Side-chain replacements in a minibinder against a LuxR-type helix-turn-helix protein

Target, an HTH luxR-type domain-containing protein from Oscillospiraceae: MEPRTLEELYRRYAGELYLYAYSLCQNEAQAQDLTAEAFCRALLALDGADAGWRSWLYKVCRNLWLDQVRRSRRLAPEPPGPELAAEGDVLEELLQEERRRAVYRAVQALSPVDREIVTLHYYGGLSLKEAGEAMGLTPGAARTLLCRARKKLKSRLEGQI

Starting binder, 68 residues: RKKRSISLEELLEDFRAMLELLKKQAEKFGLSDAESRRSYEEAREDYLELARENFDEGEFEEFKRAIQ

Predicted structure:
Amino acid sequence: MEPRTLEELYRRYAGELYLYAYSLCQNEAQAQDLTAEAFCRALLALDGADAGWRSWLYKVCRNLWLDQVRRSRRLAPEPPGPELAAEGDVLEELLQEERRRAVYRAVQALSPVDREIVTLHYYGGLSLKEAGEAMGLTPGAARTLLCRARKKLKSRLEGQI
Amino acid sequence: RKKRSISLEELLEDFRAMLELLKKQAEKFGLSDAESRRSYEEAREDYLELARENFDEGEFEEFKRAIQ
Repeated sequence: MEPRTLEELYRRYAGELYLYAYSLCQNEAQAQDLTAEAFCRALLALDGADAGWRSWLYKVCRNLWLDQVRRSRRLAPEPPGPELAAEGDVLEELLQEERRRAVYRAVQALSPVDREIVTLHYYGGLSLKEAGEAMGLTPGAARTLLCRARKKLKSRLEGQI
Repeated sequence: RKKRSISLEELLEDFRAMLELLKKQAEKFGLSDAESRRSYEEAREDYLELARENFDEGEFEEFKRAIQ
């Protein structure tokens, strides 16, 4: 059943949306802002959304990020810090399993383009075509990039699990 | 069955879109010249392998020349 309130949406999606935003911008403060703004827009659109809320939230977050990039407002990348306290245990729950933590670290170590396609597709729930469009790629180029990114993830993870 | 999944023109379009993305990402993240060169060479290798898998020798050589 689709969530009907902002609180339900937040509980269900805030953690994964934050990880998605962080993978785009590599900045905790900016990722928090992107996540918060996406949920503010969800509040304004509660009776107007036609698709599932997960897909909608990721699209809004991506569009907010692209708008900021065009305006050159993003902060410099920074390492993760303790400022995640505002979200409580959500990040810890998502990274609780050792395998999930290893995969997330491997994703963060990818080159920017490889990281972006993986983040949009696997974490963002965008189809490969949609992720490619967000990145300005043809569908074929997106498929090629994802294949390469999976190869790199496999190589990086073989020594850890 | 012999069904090719992509045409020469489509693969060239894909490669050019990838190069444009790499250029934007290098500027966006301040990549060094060495990092940018490595990214371009990696993409070239990926696309040459795809061309080798999908094209006959004549089309492969045409693709290879087009991306030099």

The site was largely helical. On binder helix 1, Asp14 hydrogen-bonded to target Thr138, while Met18, Leu21, Leu22, Gln25 and Phe29 covered a mostly nonpolar target surface including Pro112, Val113, Leu137 and Leu145. On helix 2, Glu42 and Asp46 faced target Arg148, and Tyr47 and Leu50 rested on target Thr144.

All structures and binding changes were computed, reflecting how a model judged each interface, and none was measured. Each mutant was compared with the reference, the best binder up to that point.

1. E13P+K28S+E42D lowered predicted affinity sharply, and no reliable complex emerged. Binder Glu42 had formed salt bridges with target Arg148 and Lys152, which the shorter aspartate might struggle to reach. Proline at 13 could also have disturbed helix 1, so the cause remained open.

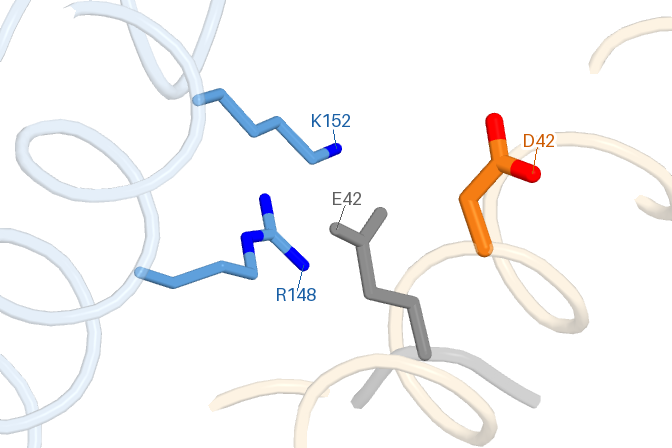
E42D beside target Arg148 and Lys152, with the old side chain gray, the new one orange and target residues blue. The close-ups each come from a single predicted structure, whose polar contacts are dashed; only those that persist from model to model count as bonds in the text.

2. With D14L+E42W, predicted affinity fell steeply, and the binder could not be placed with confidence. Leucine could not reproduce the hydrogen bond from Asp14 to target Thr138, and tryptophan put a bulky, uncharged ring where Glu42 had paired with the target's basic side chains.

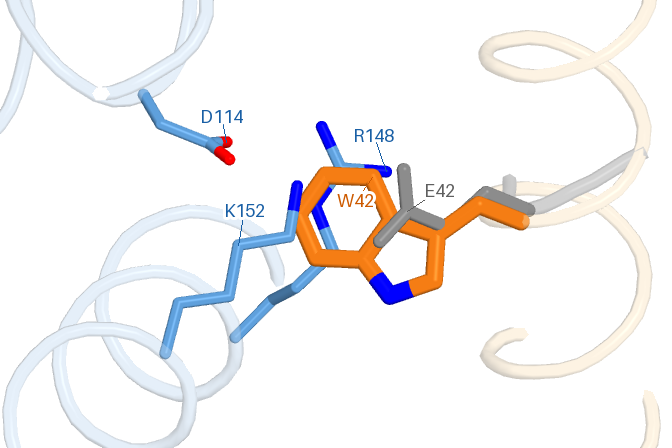
E42W, overlaid on the reference pose, near target Asp114, Arg148 and Lys152.

3. A17V+L21H+Q25H+K28Y caused a large fall in predicted affinity and left the binding mode uncertain. Binder Leu21 had lain against target Val113, Met135 and Leu137, a nonpolar patch probably ill suited to histidine. Gln25, which had hydrogen-bonded to target Glu116, was replaced too, while positions 17 and 28 had made only glancing contact.

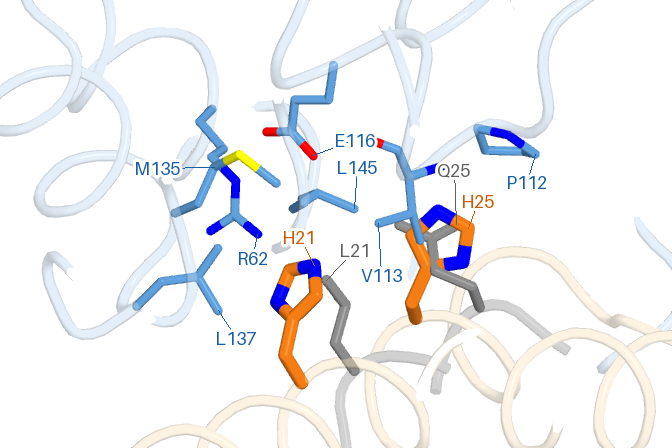
L21H and Q25H near target Val113, Glu116, Met135 and Leu137.

4. Predicted affinity rose with Q25Y+K28D+F29Y, which became the reference. On helix 1, Tyr25 kept the glutamine's contacts with target Val113 and Glu116 and extended onto Pro112. Asp28 formed a salt bridge with target Arg70, whereas lysine had only brushed Trp65. Tyr29 stayed on target Pro112 and added a hydrogen bond to Trp65. These gains apparently outweighed binder Leu21 losing contact with target Met135, though their separate shares were unknown.

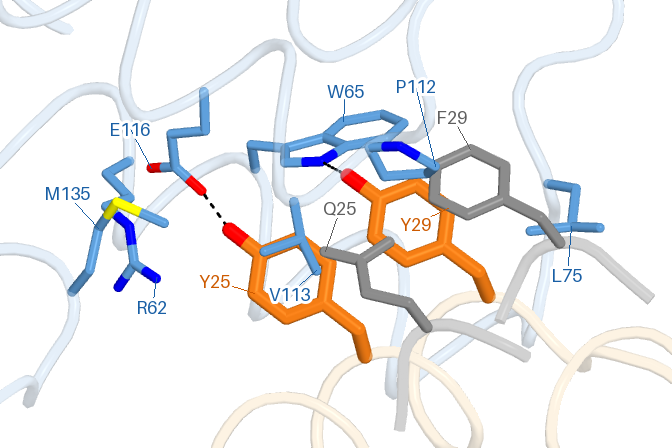
F29Y and Q25Y among target Trp65, Pro112, Val113 and Glu116.

5. D14E+M18L+Y25Q sent predicted affinity far below the reference, with no dependable pose. Returning to glutamine removed the ring that had covered target Pro112 and Val113, a plausible contributor. The other replacements altered side chains that had met target Thr138, Leu145 and, through the accompanying L50I, Thr144.

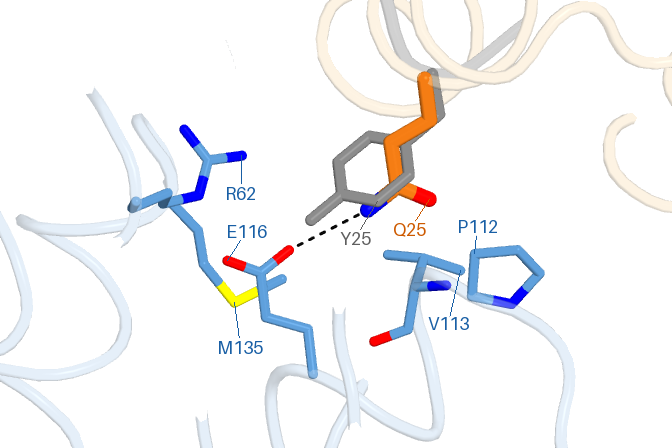
Y25Q near target Pro112, Val113 and Glu116.

6. E20A+D28Y raised predicted affinity and was carried forward. Binder position 28 exchanged its salt bridge with target Arg70 for aromatic packing against Leu66. Binder Leu21 regained target Met135, while Tyr29 lost its hydrogen bond to target Trp65. Position 20 made no lasting contact in either form, so Tyr28 was the likelier contributor, although helix-favoring alanine may have helped indirectly.

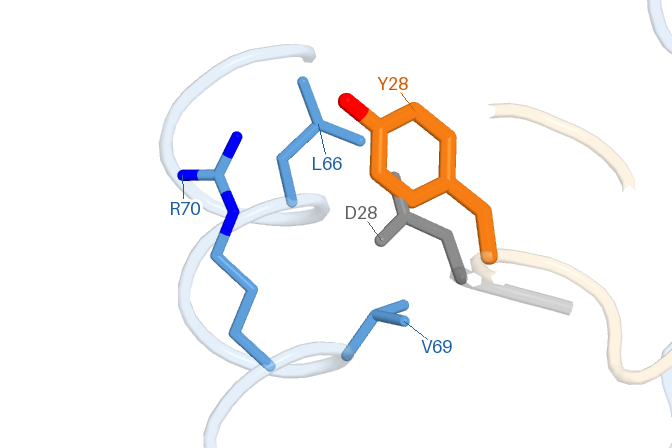
D28Y beside target Leu66, Val69 and Arg70.

7. For L22I+Y28A+Y29L, predicted affinity dropped heavily. Binder Ile22 scarcely reached target Val113, on which leucine had packed. Ala28 touched target Val69 in place of Leu66, and Leu29 lay against Trp65 and Pro112. Smaller side chains probably filled this surface less well than the rings had. Binder Lys24 also came near target Arg62, a potentially repulsive pairing, and new contacts elsewhere did not compensate.

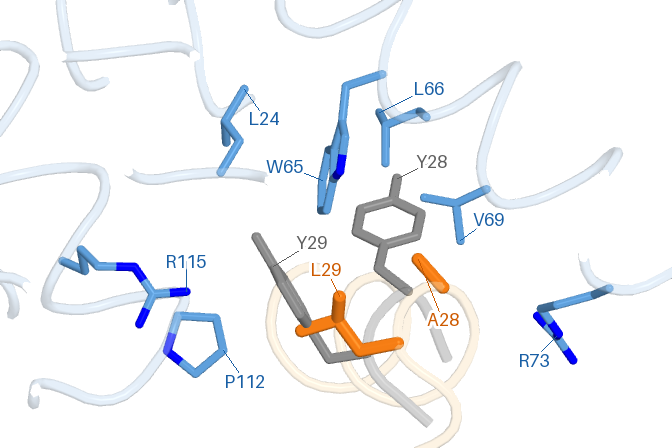
Y29L and Y28A near target Trp65, Leu66, Val69 and Pro112.

8. E13Y+D14M+L22W+Y25W gave a much lower predicted affinity and no trustworthy placement. Tryptophans at neighboring helical turns may have crowded target Val113, which binder Leu22 and Tyr25 had shared. The mutant also removed the groups through which Tyr25 and Asp14 had hydrogen-bonded to target Arg62 and Thr138, respectively.

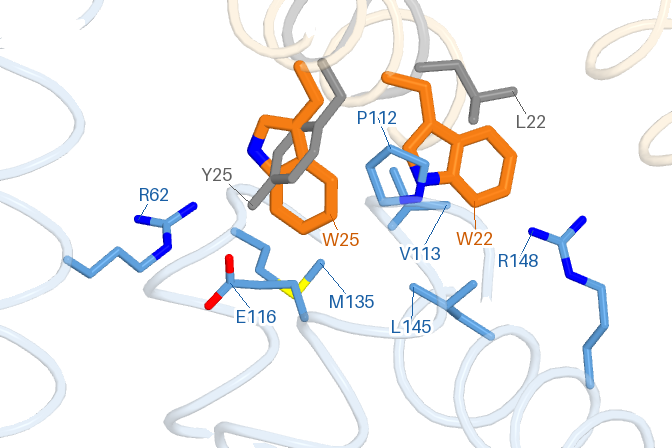
Y25W and L22W, overlaid on the reference pose, around target Arg62, Pro112, Val113 and Glu116.

9. A large decline in predicted affinity followed M18L+Y28R. Binder Met18 had packed against target Leu145, but leucine only grazed it. Arg28 likewise sat loosely by target Leu66, where tyrosine had packed, and brought positive charge near Arg70. Both positions lost close contact, and their effects could not be separated.

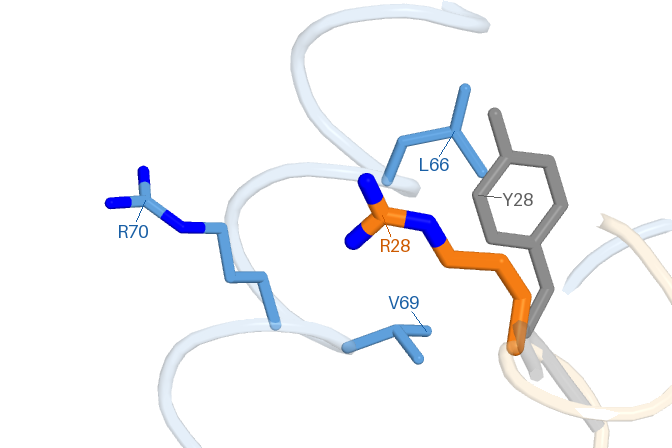
Y28R next to target Leu66, Val69 and Arg70.

10. Predicted affinity fell substantially with D14G+A17L+Y25K, for which the model found no convincing arrangement. Glycine removed the side chain that had met target Thr138 and may have loosened helix 1. Leu17 added bulk beside the target's Gly136–Thr138 loop, and Lys25 put positive charge in place of a ring that had hydrogen-bonded to target Arg62.

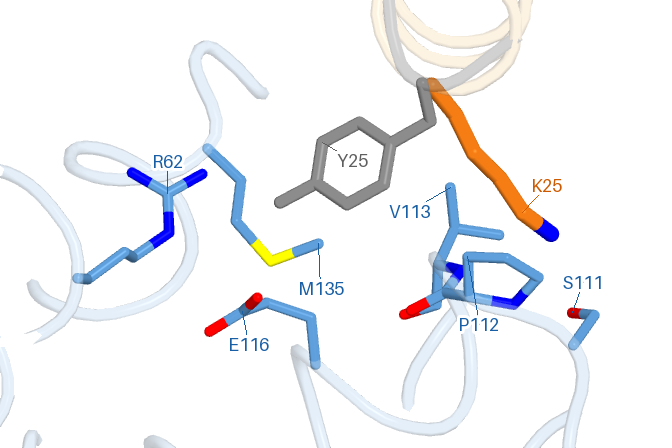
Y25K, overlaid on the reference pose, near target Arg62, Pro112 and Glu116.

11. D14E+K24R+E27S left predicted affinity essentially unchanged, and the reference was kept. Binder Glu14 still packed on target Gly140 and Ala141 but lost the hydrogen bond to Thr138. Binder Arg24 gained one to the backbone of target Met135, while Arg4 approached the like-charged target Arg143. Position 27 remained out of steady contact. Either gains and losses cancelled, or each mattered little.

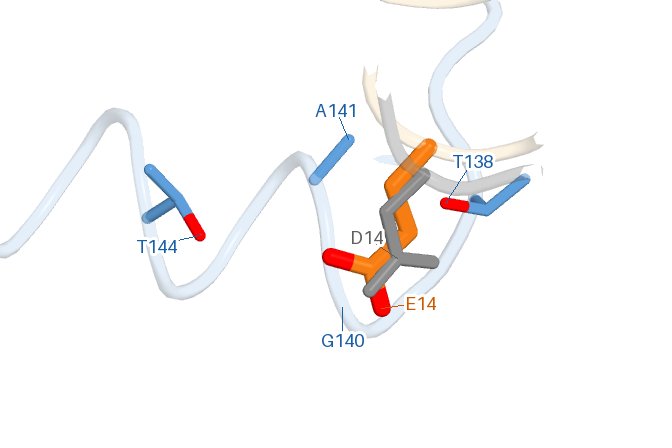
D14E beside target Thr138, Gly140 and Ala141.

12. A17N+M18L+S39Q+D46E increased predicted affinity and became the reference. Where alanine had hardly touched the target, Asn17 hydrogen-bonded to the backbone of Gly136 and Thr138 and packed on Leu137 and Thr138; an amide suits the exposed peptide groups of a loop. On helix 2, Glu46 traded a salt bridge with target Arg148 for packing on Thr144 and Arg148, and Gln39 skimmed target Ser111 and Pro112. Leu18 gave up target Leu145, and Leu21 lost target Met135. Asn17 was the most plausible source of the gain, but was not tested alone. M18L, also present in mutants 5 and 9, was evidently tolerable in this company.

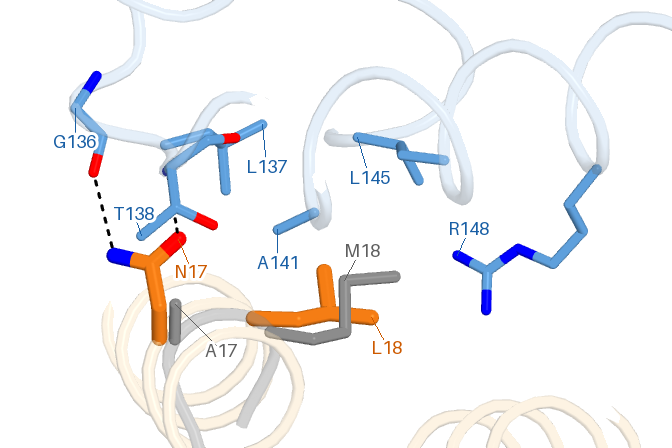
A17N and M18L near target Gly136, Leu137, Thr138 and Leu145.

13. L21F+Y28F reduced predicted affinity greatly. Binder Phe21 added target Met135 to the leucine's contacts, and Phe28 kept target Leu66 and Val69 while exchanging Trp65 for Arg70. The binder shifted, gaining hydrogen bonds elsewhere but losing contacts from Glu13, Asp14 and Asn17 to target Thr138, Ala141 and Gly136. The larger ring at 21 may have levered helix 1 off that loop, though the missing hydroxyl at 28 could also have mattered.

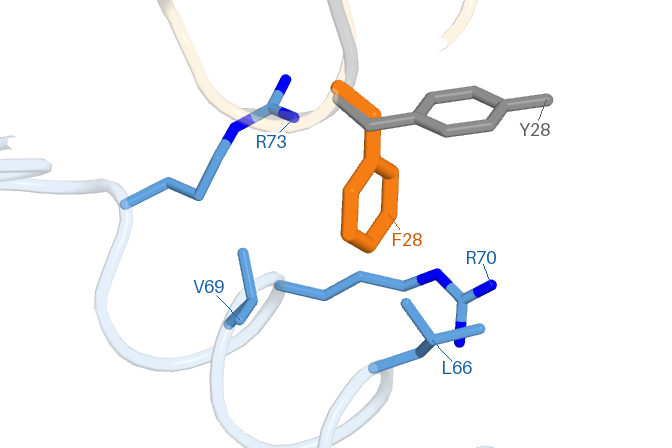
Y28F near target Leu66, Val69 and Arg70, with the old binder overlaid on the new pose.

14. With D14Q+L22Q+E42G, predicted affinity was far lower. Binder Gln14 lost the hydrogen bond to target Thr138, and polar Gln22 made only marginal contact with target Val113. Gly42 abolished the salt bridges to target Arg148 and Lys152. Since mutant 11 had lost the same Thr138 bond without net cost, positions 22 and 42 were the stronger suspects.

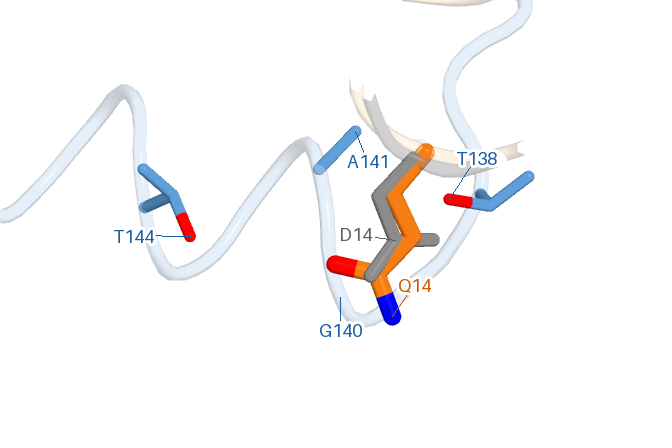
D14Q beside target Thr138, Gly140 and Ala141.

15. K3R+Y29H+Q39Y+E46H produced a steep fall in predicted affinity and an unresolved binding mode. Binder Tyr29 had packed on target Trp65 and Pro112 and hydrogen-bonded to the backbone of target Leu24, a reach that histidine probably could not match. His46 removed an acid beside target Arg148, and Tyr39 added bulk near target Pro112. Position 3 had lain outside the interface.

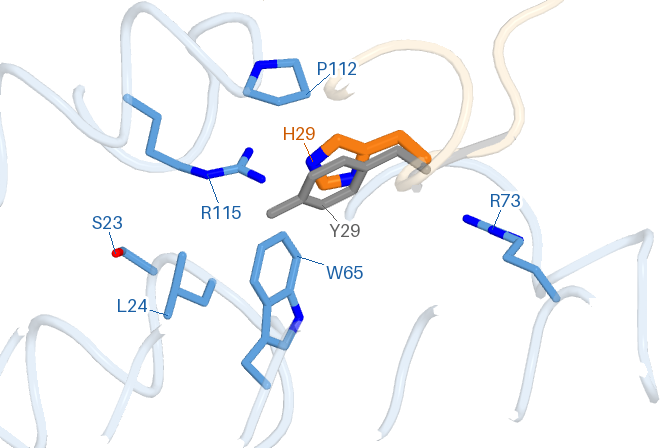
Y29H, overlaid on the reference pose, near target Leu24, Trp65 and Pro112.

16. Predicted affinity dropped markedly for K3H+Y29E+Y47R, and no secure pose was obtained. Glu29 would place a charge where a ring had covered target Trp65 and Pro112. Arg47 replaced the helix 2 tyrosine that had rested on target Thr144, adding positive charge toward an already basic target helix. Either could explain the loss.

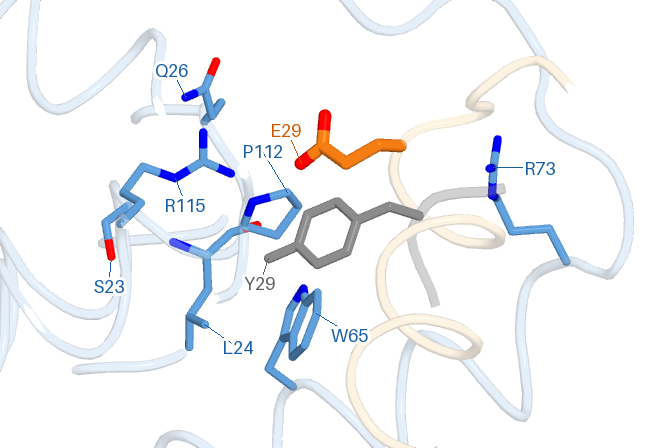
Y29E near target Leu24, Trp65 and Pro112.

17. K3E+D14N+L18D+A43L lowered predicted affinity by a wide margin. Binder Asn14 preserved the aspartate's contacts, and Glu3 stayed clear of the target. Asp18 put a charge close to nonpolar target Leu137, Ala141 and Leu145, probably a costly setting. Leu43 packed on target Arg148, but Glu42 lost its packing and salt bridge there, perhaps displaced by the leucine. Binder Leu22 also left target Val113.

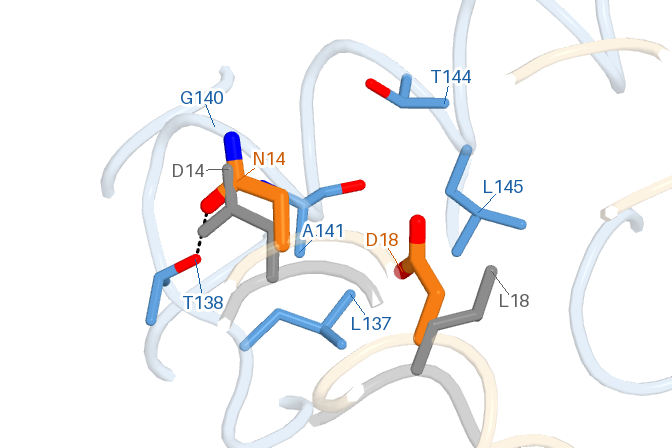
D14N and L18D near target Leu137, Thr138, Ala141 and Leu145.

18. Predicted affinity fell with L18M+E27Y+Y29W+E46D. Binder Met18 packed on target Ala141 and Leu145, Tyr27 engaged target Arg73, and Trp29 kept the tyrosine's contacts while also packing on target Leu24. Asp46 restored a salt bridge to target Arg148 but left Thr144, and Tyr25 no longer packed on target Glu116. With so much contact gained, the interface did not clearly explain the decline.

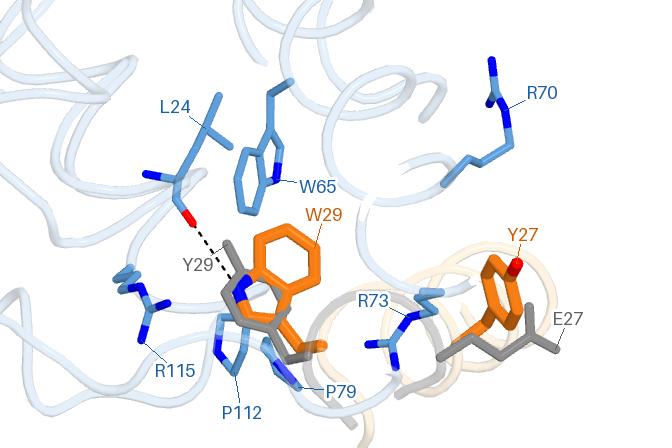
Y29W and E27Y near target Leu24, Trp65, Arg73 and Pro112.

Mutant 12 was the best design overall, with a confidently modelled interface and a predicted affinity far above the start. It carried A17N+M18L+E20A+Q25Y+K28Y+F29Y+S39Q+D46E.

Final binder: RKKRSISLEELLEDFRNLLALLKKYAEYYGLSDAESRRQYEEAREEYLELARENFDEGEFEEFKRAIQ

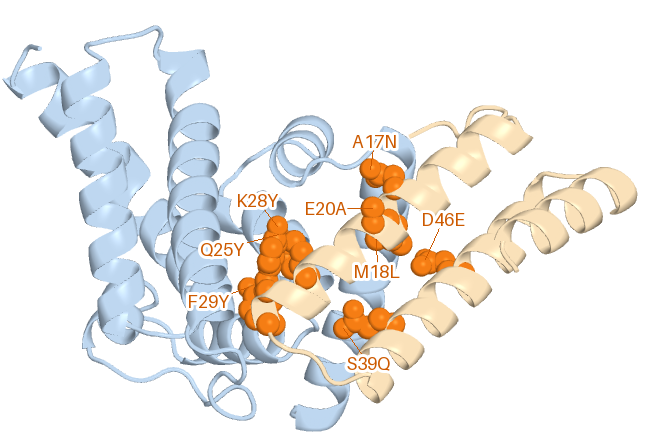
The final complex, with the target pale blue, the binder pale orange and side chains that differ from the start as orange spheres.

The predictions favored a binder whose first helix joined polar contacts at one end to aromatic packing at the other, although most evidence came from combined replacements. At the polar end, they favored Asn17 against the backbone of the target's Gly136–Thr138 loop, alongside Asp14; glutamate at 14 was tolerated in one combination. In the middle, they favored leucines at 21 and 22 against target Val113, with a nonpolar residue at 18. At the aromatic end, they favored Tyr25 over target Pro112 and Val113, bonding to Arg62 and Glu116, Tyr28 on target Trp65, Leu66 and Val69, and Tyr29 on target Trp65 and Pro112. On helix 2, they favored Glu42 paired with target Arg148 and Lys152, with Glu46, Tyr47 and Leu50 covering target Thr144.

The predictions disfavored combinations that put polar or bulkier side chains at 21 and 22, introduced charge at 18, replaced the tyrosines at 25, 28 and 29, or disturbed the pairing of Glu42 with the target. Extra contacts alone did not ensure higher predicted affinity, particularly when the binder shifted away from the target's Thr138 loop.